Mutating a minibinder against an Enterobacterales minor fimbrial subunit

The target is a minor fimbrial subunit from Enterobacterales.

Target sequence: MNSTLKMISAAVFTTLFAGYANAAADNVNIQITGRVIASPCTTVNGGQNPLTVSLGDDISASSLQSAGSNSPWVEFDVALTGCPAGTTNVKATFTGSADTVDGTRWLNTAASKALNTSVELKDKATNVMLSNGSMLTAPVASNKATFKLKTAAYSSQGNATPGDISTVILASFVYQ

Starting binder: SEERRIRMSVYEEIARETAALYKKNNPGADPEEHYEIVKENMKEYMEENGAEDVFERFLEVLREALQ

The two are predicted to dock like this:
């Protein structure tokens, strides 16, 4: 006998599986990003931190008597070693306290400071002044990068008094 | 060579960077004395870093940047 139940499934359209599948869900893009940067050198000045540079214990006040005078220059290196083959240069940024009278020099922060004094920092090869925020580039050669620098006491106003000189300069490195 | 090209690019940047610092620190100055000082000192420095082959290019960029 014909099953009338089969015809009644005309409401089966209500069981329409509703093939309303949204094709927008068939796949997804996966974006993978990253950044490769140059590898740092492993050692600065054989691991010395701080690097201490002395201007001398006997700077004559007469050498700082005239406005714009300086003590004898003291040369020193900031030497980076263990620079990997993919690293081609190092950028150093020098930061610290700028002198209040001449902001191109560094503030004397000694406890028993010589008055009318500040500190100069220069690149040795180019003789350019390095002030707060200055940046310098050193090439990597033979897995090393060397910043050859020089420093002196300075008196922008002259008439320096006896006393101590001290300043702290941070060298921060970026590798290329 | 690729190594020379990289070396040249680094020293070109150094030349421009140092010229910019000089001009900032010495506005309006005639740079000729500075150029001669840098030329003398950088010859030794670049030889120490195995970069003598790009020294002439360094000087060209330095002089241009100092103008």
């Amino acid at each position: 006998m014909n099953s009338t139940l089969k015809m009644i499934s005309a409401a089966v359209f209500t069981t329409l599986f509703a093939g309303y599948a949204n094709a927008a869900a068939d796949n997804v893009n996966i974006q993978i990003t990253g950044r490769v940067i140059a590898s740092p050198c492993t050692t600065v000045n054989g691991g010395q931190n701080p690097l201490t540079v002395s201007l001398g214990d006997d700077i004559s006040a007469s050498s700082l008597q005239s406005a714009g005078s300086n003590s004898p220059w003291v040369e020193f290196d900031v030497a980076l070693t263990g620079c990997p083959a993919g690293t081609t240069n190092v950028k150093a940024t020098f930061t610290g306290s700028a002198d209040t009278v001449d902001g191109t020099r560094w503030l004397n922060t000694a406890a028993s400071k010589a008055l009318n004094t500040s500190v100069e920092l220069k690149d040795k090869a180019t003789n350019v002044m390095l002030s707060n925020g200055s940046m310098l580039t050193a090439p990597v050669a033979s897995n090393k990068a060397t910043f050859k620098l020089k420093t002196a006491a300075y008196s922008s106003q002259g008439n320096a008094t006896p006393g101590d000189i001290s300043t702290v300069i941070l060298a921060s490195f970026v590798y290329q | 060579s690729e190594e020379r090209r990289i070396r040249m690019s680094v020293y070109e940047e150094i030349a421009r960077e140092t010229a910019a610092l000089y001009k900032k620190n010495n506005p309006g100055a005639d740079p000729e004395e500075h150029y001669e000082i840098v030329k003398e000192n950088m010859k030794e420095y670049m030889e120490e870093n195995g970069a003598e082959d790009v020294f002439e290019r360094f000087l060209e960029v330095l002089r241009e940047a100092l103008q």

All structures and binding changes described here came from a computational model, not from experimental observation.

The first step was N26→D, and predicted affinity was higher. This binder loop position had no consistent target contact as asparagine and only grazed the target's M129 as aspartate. Next door, binder N25 gained a hydrogen bond to target S131, although M42 and Y45 lost some contacts. The aspartate may have helped by positioning its neighbour. It entered the working design.

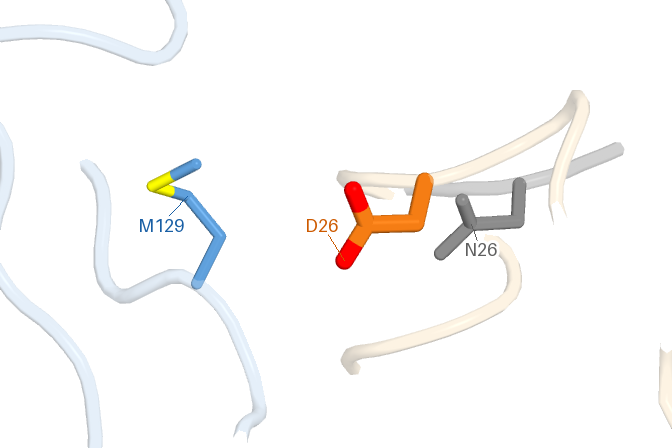
N26→D beside target M129, with the old side chain in gray, the new one in orange and target residues in blue. The close-ups each come from a single predicted structure, whose polar contacts are dashed; the description keeps to bonds found in a majority of the models.

E13→Y + L21→F + Y22→D was predicted to diminish binding severely. In the binder's first helix, E13 had formed a salt bridge with target K91, L21 had rested against target V128, and Y22 had brushed that same valine. The variant could not be placed reliably on the target, so its contacts were unknown and no single mutation could be blamed. It was discarded.

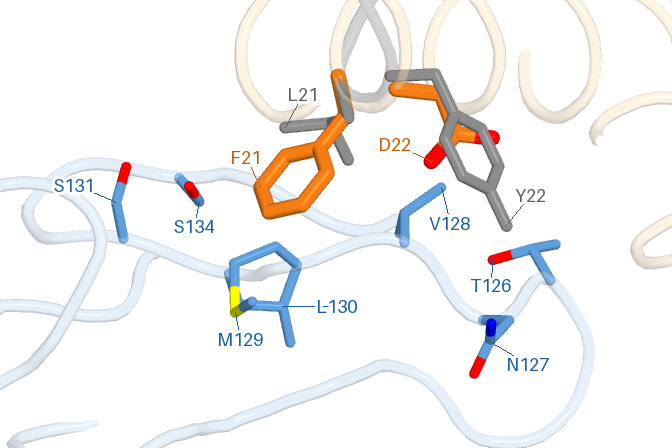
L21→F and Y22→D, overlaid on the earlier design's pose, near target T126 through S131 and S134.

N41→Q, in the second helix, was expected to give a weaker binder. The asparagine had hydrogen-bonded to the backbone of target A125, whereas glutamine only leaned against that residue. One extra methylene probably carried the amide out of bonding position. N41 stayed.

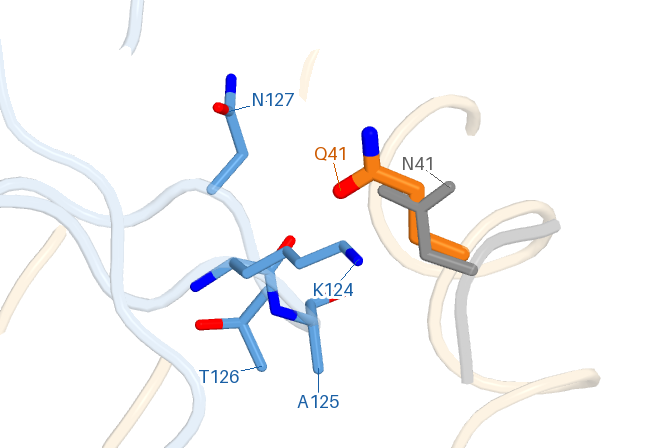
N41→Q next to target K124, A125, T126 and N127.

With E17→D, predicted affinity was much lower. From the first helix, the glutamate had lain against target L136 and T137 and hydrogen-bonded to both the backbone and side chain of T137. Aspartate kept the side-chain bond and found a salt bridge with target K91, but lost the backbone bond and the packing. The charge was unchanged, so reach seemed to be what mattered. E17 was retained.

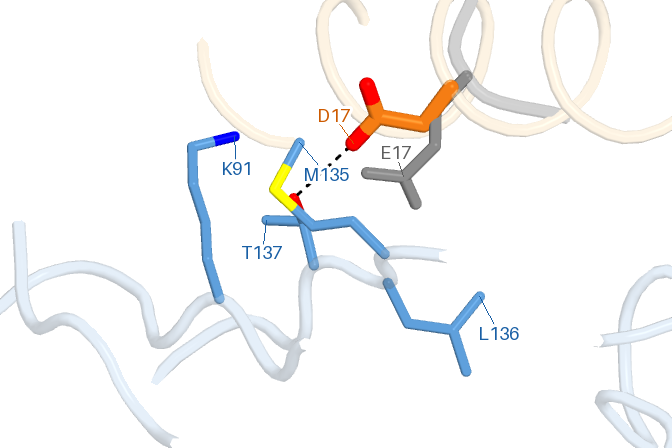
E17→D with target K91, M135, L136 and T137.

The next step, Y11→N + E17→D + E48→D, was predicted to be strongly deleterious. Binder Y11 had sat against target P139, E17 had gripped T137, and E48 had paired with target K148. No trustworthy complex emerged for the variant. E17→D had been very costly alone and might have been enough here, leaving the other two mutations unjudged. None was kept.

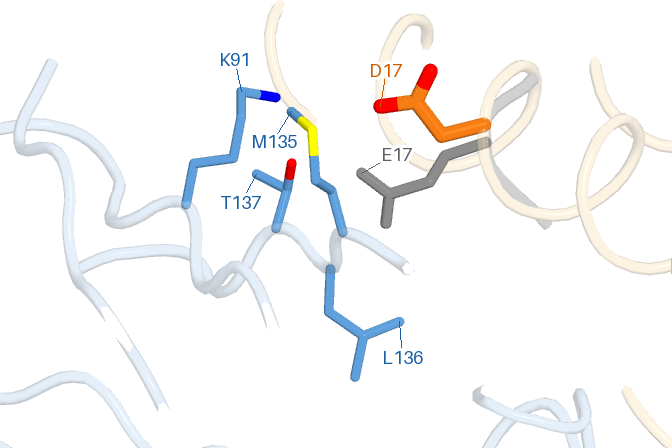
E17→D, superimposed on the earlier design's pose, near target K91 and M135 through T137.

V10→I was predicted to boost binding. Valine, in the first helix, had touched target N89 and P139, while isoleucine touched T88 and N89. Binder I37 also picked up a contact with target N127. The larger branched side chain may have fitted this edge of the target's strands better, though it traded one partner for another. I10 joined the working design.

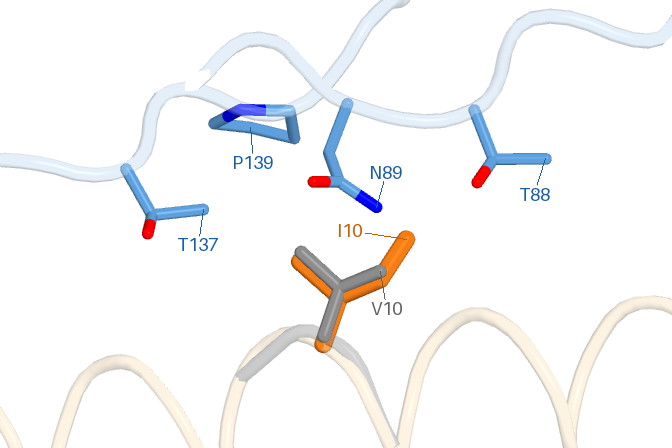
V10→I among target T88, N89, T137 and P139.

L21→N + H34→F + V38→A was expected to make a stronger binder. Leucine 21 had contacted target V128 and S134; asparagine kept V128 and hydrogen-bonded to the backbone of target M135. In the second helix, histidine 34 had only skimmed target T126 and V128, but phenylalanine settled against V128, a natural partner for a nonpolar ring. Alanine 38 preserved the valine's contact with T126.

Elsewhere, binder E17 added a salt bridge to K91 and contact with M135, and binder K24 bonded to the backbone of target N132, while N41 let go of A125. This step alone could not divide the credit, and all three mutations were carried forward.

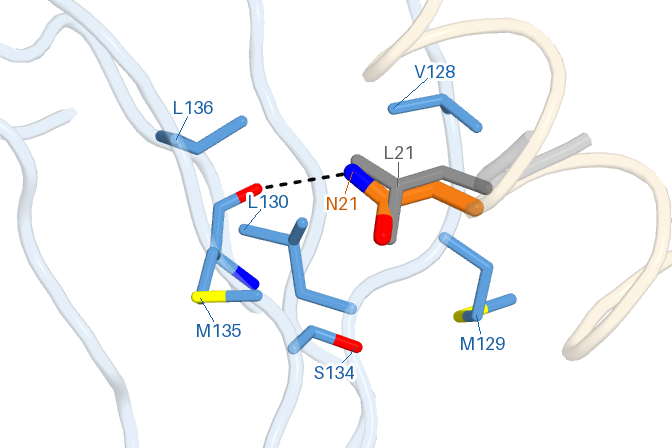
L21→N facing target V128 through L130 and S134 through L136.

Predicted affinity was far lower after E17→W. Tryptophan touched only target M135, giving up the glutamate's salt bridge with K91, its hydrogen bonds to T137 and its packing along L136 and T137. A bulky ring apparently could not stand in for a carboxylate at this polar site. The glutamate stayed.

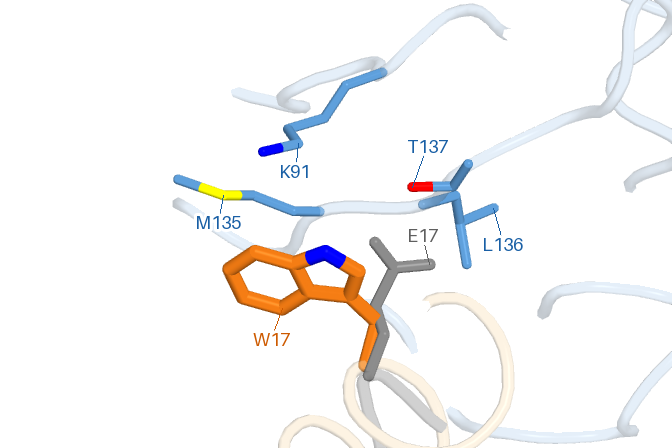
E17→W alongside target K91, M135, L136 and T137.

E17→D + K24→G + R63→E was expected to be a much weaker binder. This time D17 kept the K91 salt bridge and the T137 hydrogen bonds, but it lost the packing along target M135 to T137. Glycine 24 gave up the lysine's bonds to target S131 and N132, and position 63, in the third helix, made no lasting target contact either way. Binder A38 and N41 also lost contacts. Shortening E17 was the likeliest cause, given its earlier effect, though glycine could also have loosened the helix. The set was dropped.

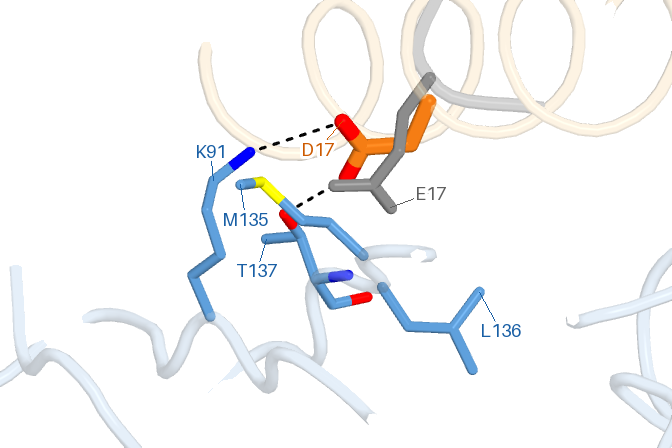
E17→D near target K91 and the M135 to T137 stretch.

The reversion I10→V was predicted to be neutral. It exchanged isoleucine's contact with target T88 for one with P139 and kept N89. Isoleucine's earlier advantage thus did not show in this background, for reasons the contacts did not reveal. The working design kept I10.

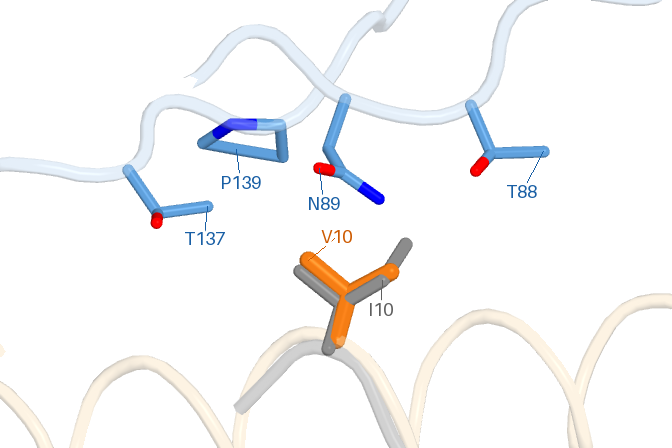
I10→V with target T88, N89, T137 and P139.

For D26→V, predicted affinity was lower. The light touch on target M129 disappeared, binder N25 lost a hydrogen bond to target S134, A38 left target T126, and N41 lost the bond it had by then formed to the backbone of target K124. As in the first step, position 26 seemed to act indirectly, perhaps because aspartate suits the loop's shape better than asparagine or a branched valine. D26 remained.

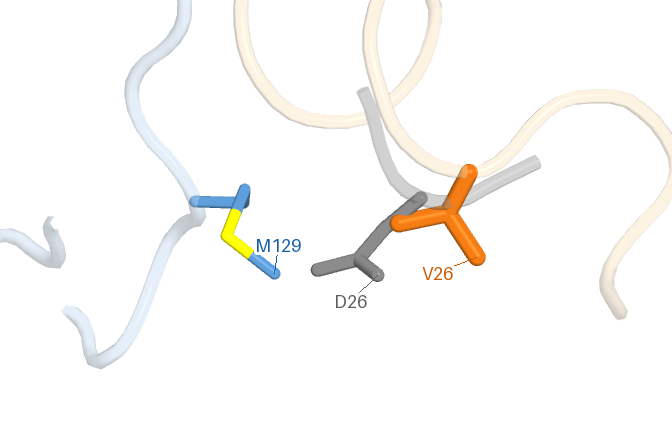
D26→V beside target M129.

K24→S left predicted affinity essentially unchanged. Near the end of the first helix, the lysine had hydrogen-bonded to target S131 and the backbone of N132, whereas serine merely grazed target T104. Those bonds seemed to be worth little, as is common when a flexible side chain can bond to water instead. The serine was not adopted.

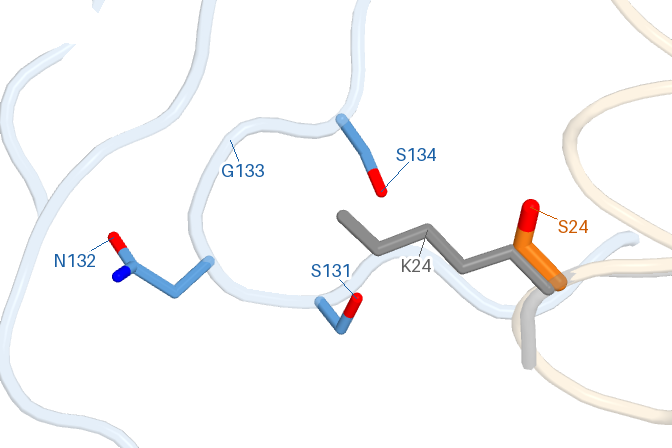
K24→S near target S131, N132, G133 and S134.

E13→G was also predicted to be neutral. Glycine made no stable target contact, and both binder E13 and E17 lost their salt bridges to target K91. Pairing with that lysine therefore looked dispensable, which suggested that E17's value lay in its fit along the strand at T137. The working design was unchanged.

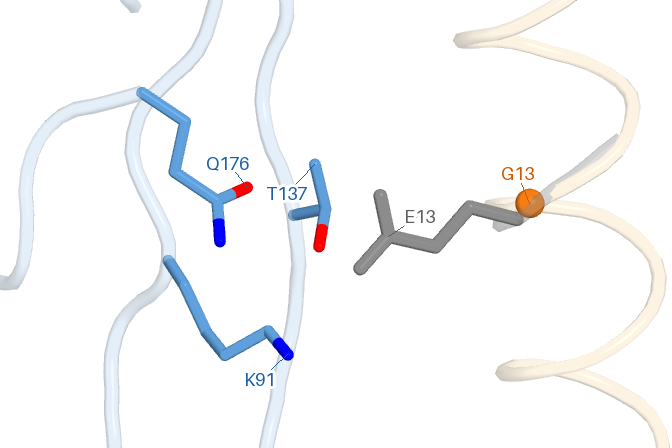
E13→G with target K91, T137 and Q176.

N49→F was expected to bind about as well as the working design. At the end of the second helix, asparagine had touched target P139, and phenylalanine touched A141 instead. The ring apparently just swapped one peripheral contact for another, and N49 stayed.

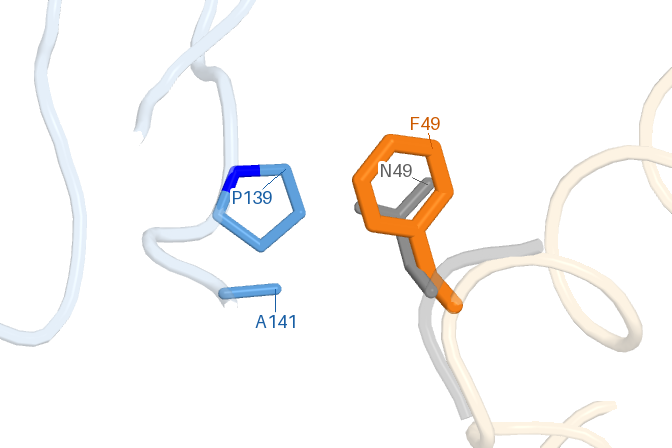
N49→F next to target P139 and A141.

With F34→L, predicted affinity held steady. Leucine rested against target V128 as phenylalanine had, suggesting that this spot needed a nonpolar side chain but not necessarily an aromatic one. F34 was kept.

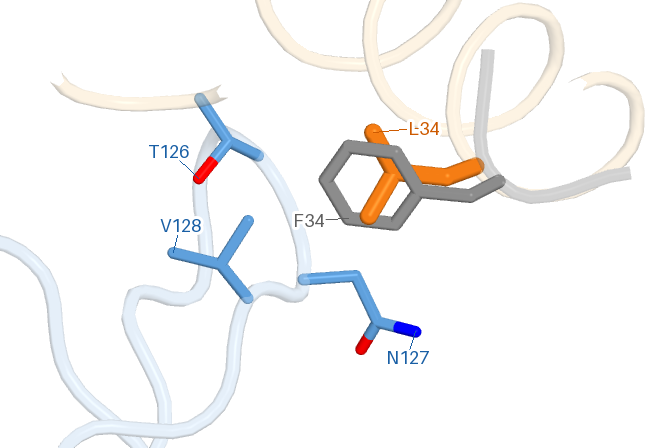
F34→L facing target T126, N127 and V128.

N25→A was predicted to be deleterious. The asparagine, at the end of the first helix, had hydrogen-bonded to the backbone of target M129 and to S131 and S134. Alanine still touched M129 and gained T104, but its methyl group could make none of those bonds, and binder N41 lost its bond to target K124. Unlike K24, this short amide appeared to be a real polar anchor, and it was retained.

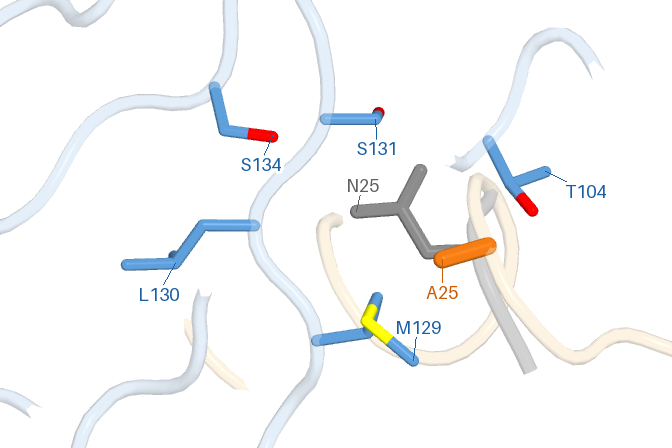
N25→A among target T104, M129, L130, S131 and S134.

Reverting with N21→L was predicted to be neutral. Leucine contacted target V128 and S134, and the bond to the M135 backbone vanished. So did binder E17's contacts with K91 and M135 and K24's bond to N132. Since none of these was missed, the earlier triple mutation's gain probably came from H34→F, V38→A or both. N21 stayed in place.

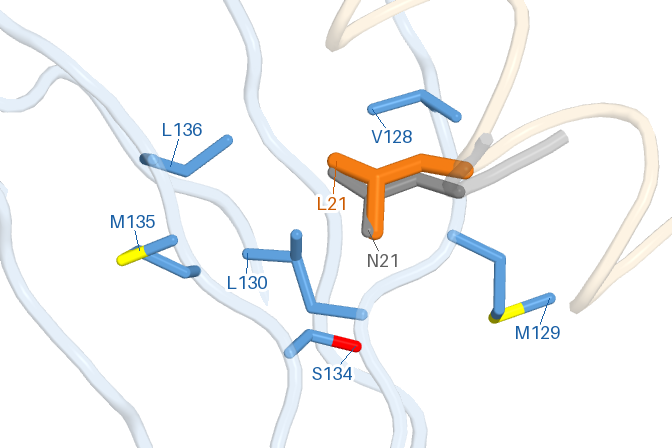
N21→L with target V128 through L130 and S134 through L136.

F34→K was predicted to diminish binding sharply. Lysine lost the contact with target V128 and found no other, and binder A38 came away from target T126, although Y22 moved against V128. With leucine tolerated here, the likely problem was putting a charge where the target offered a nonpolar surface. The mutation was rejected.

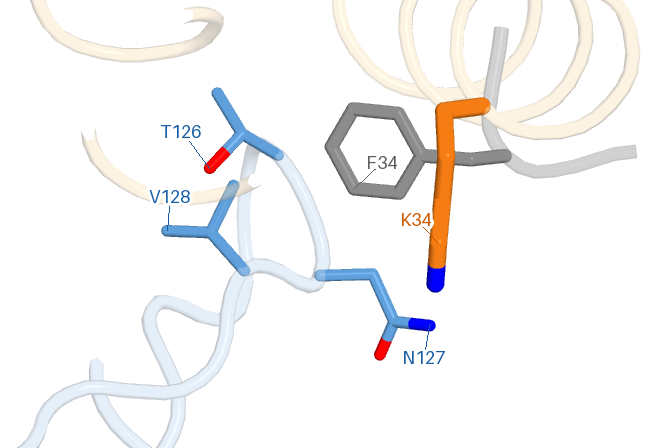
F34→K beside target T126, N127 and V128.

The best design overall carried V10→I + L21→N + N26→D + H34→F + V38→A. Its predicted affinity was much higher than the starting binder's, and its interface was modelled with confidence.

Final binder: SEERRIRMSIYEEIARETAANYKKNDPGADPEEFYEIAKENMKEYMEENGAEDVFERFLEVLREALQ

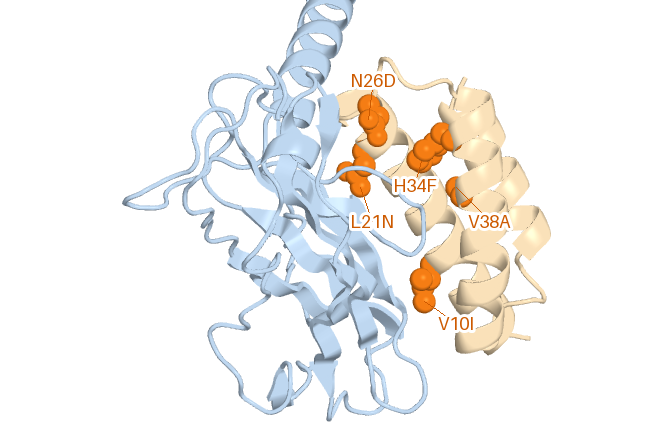
The final complex, with the target in pale blue, the binder in pale orange and the side chains that differ from the start as orange spheres.

For this target, the predictions favor a binder with glutamate at 17, long enough to lie along the target's M135 to T137 strand while hydrogen-bonding to T137, and a nonpolar residue at 34, phenylalanine or leucine, against target V128. They also favor asparagine at 25 for the target's M129 to S134 stretch, aspartate beside it at 26, and asparagine over glutamine at 41, near the backbone of K124 and A125.

There was more freedom elsewhere. In the final background, binder position 10 accepted isoleucine or valine, 21 accepted asparagine or leucine, and the substitutions tried alone at 13, 24 and 49 were predicted to be neutral. Binder A38, Y45 and E48 contacted the target but were never tested individually. The changes the predictions argue against are aspartate or tryptophan at 17, lysine at 34, removing the amide at 25, valine at 26 and lengthening the side chain at 41.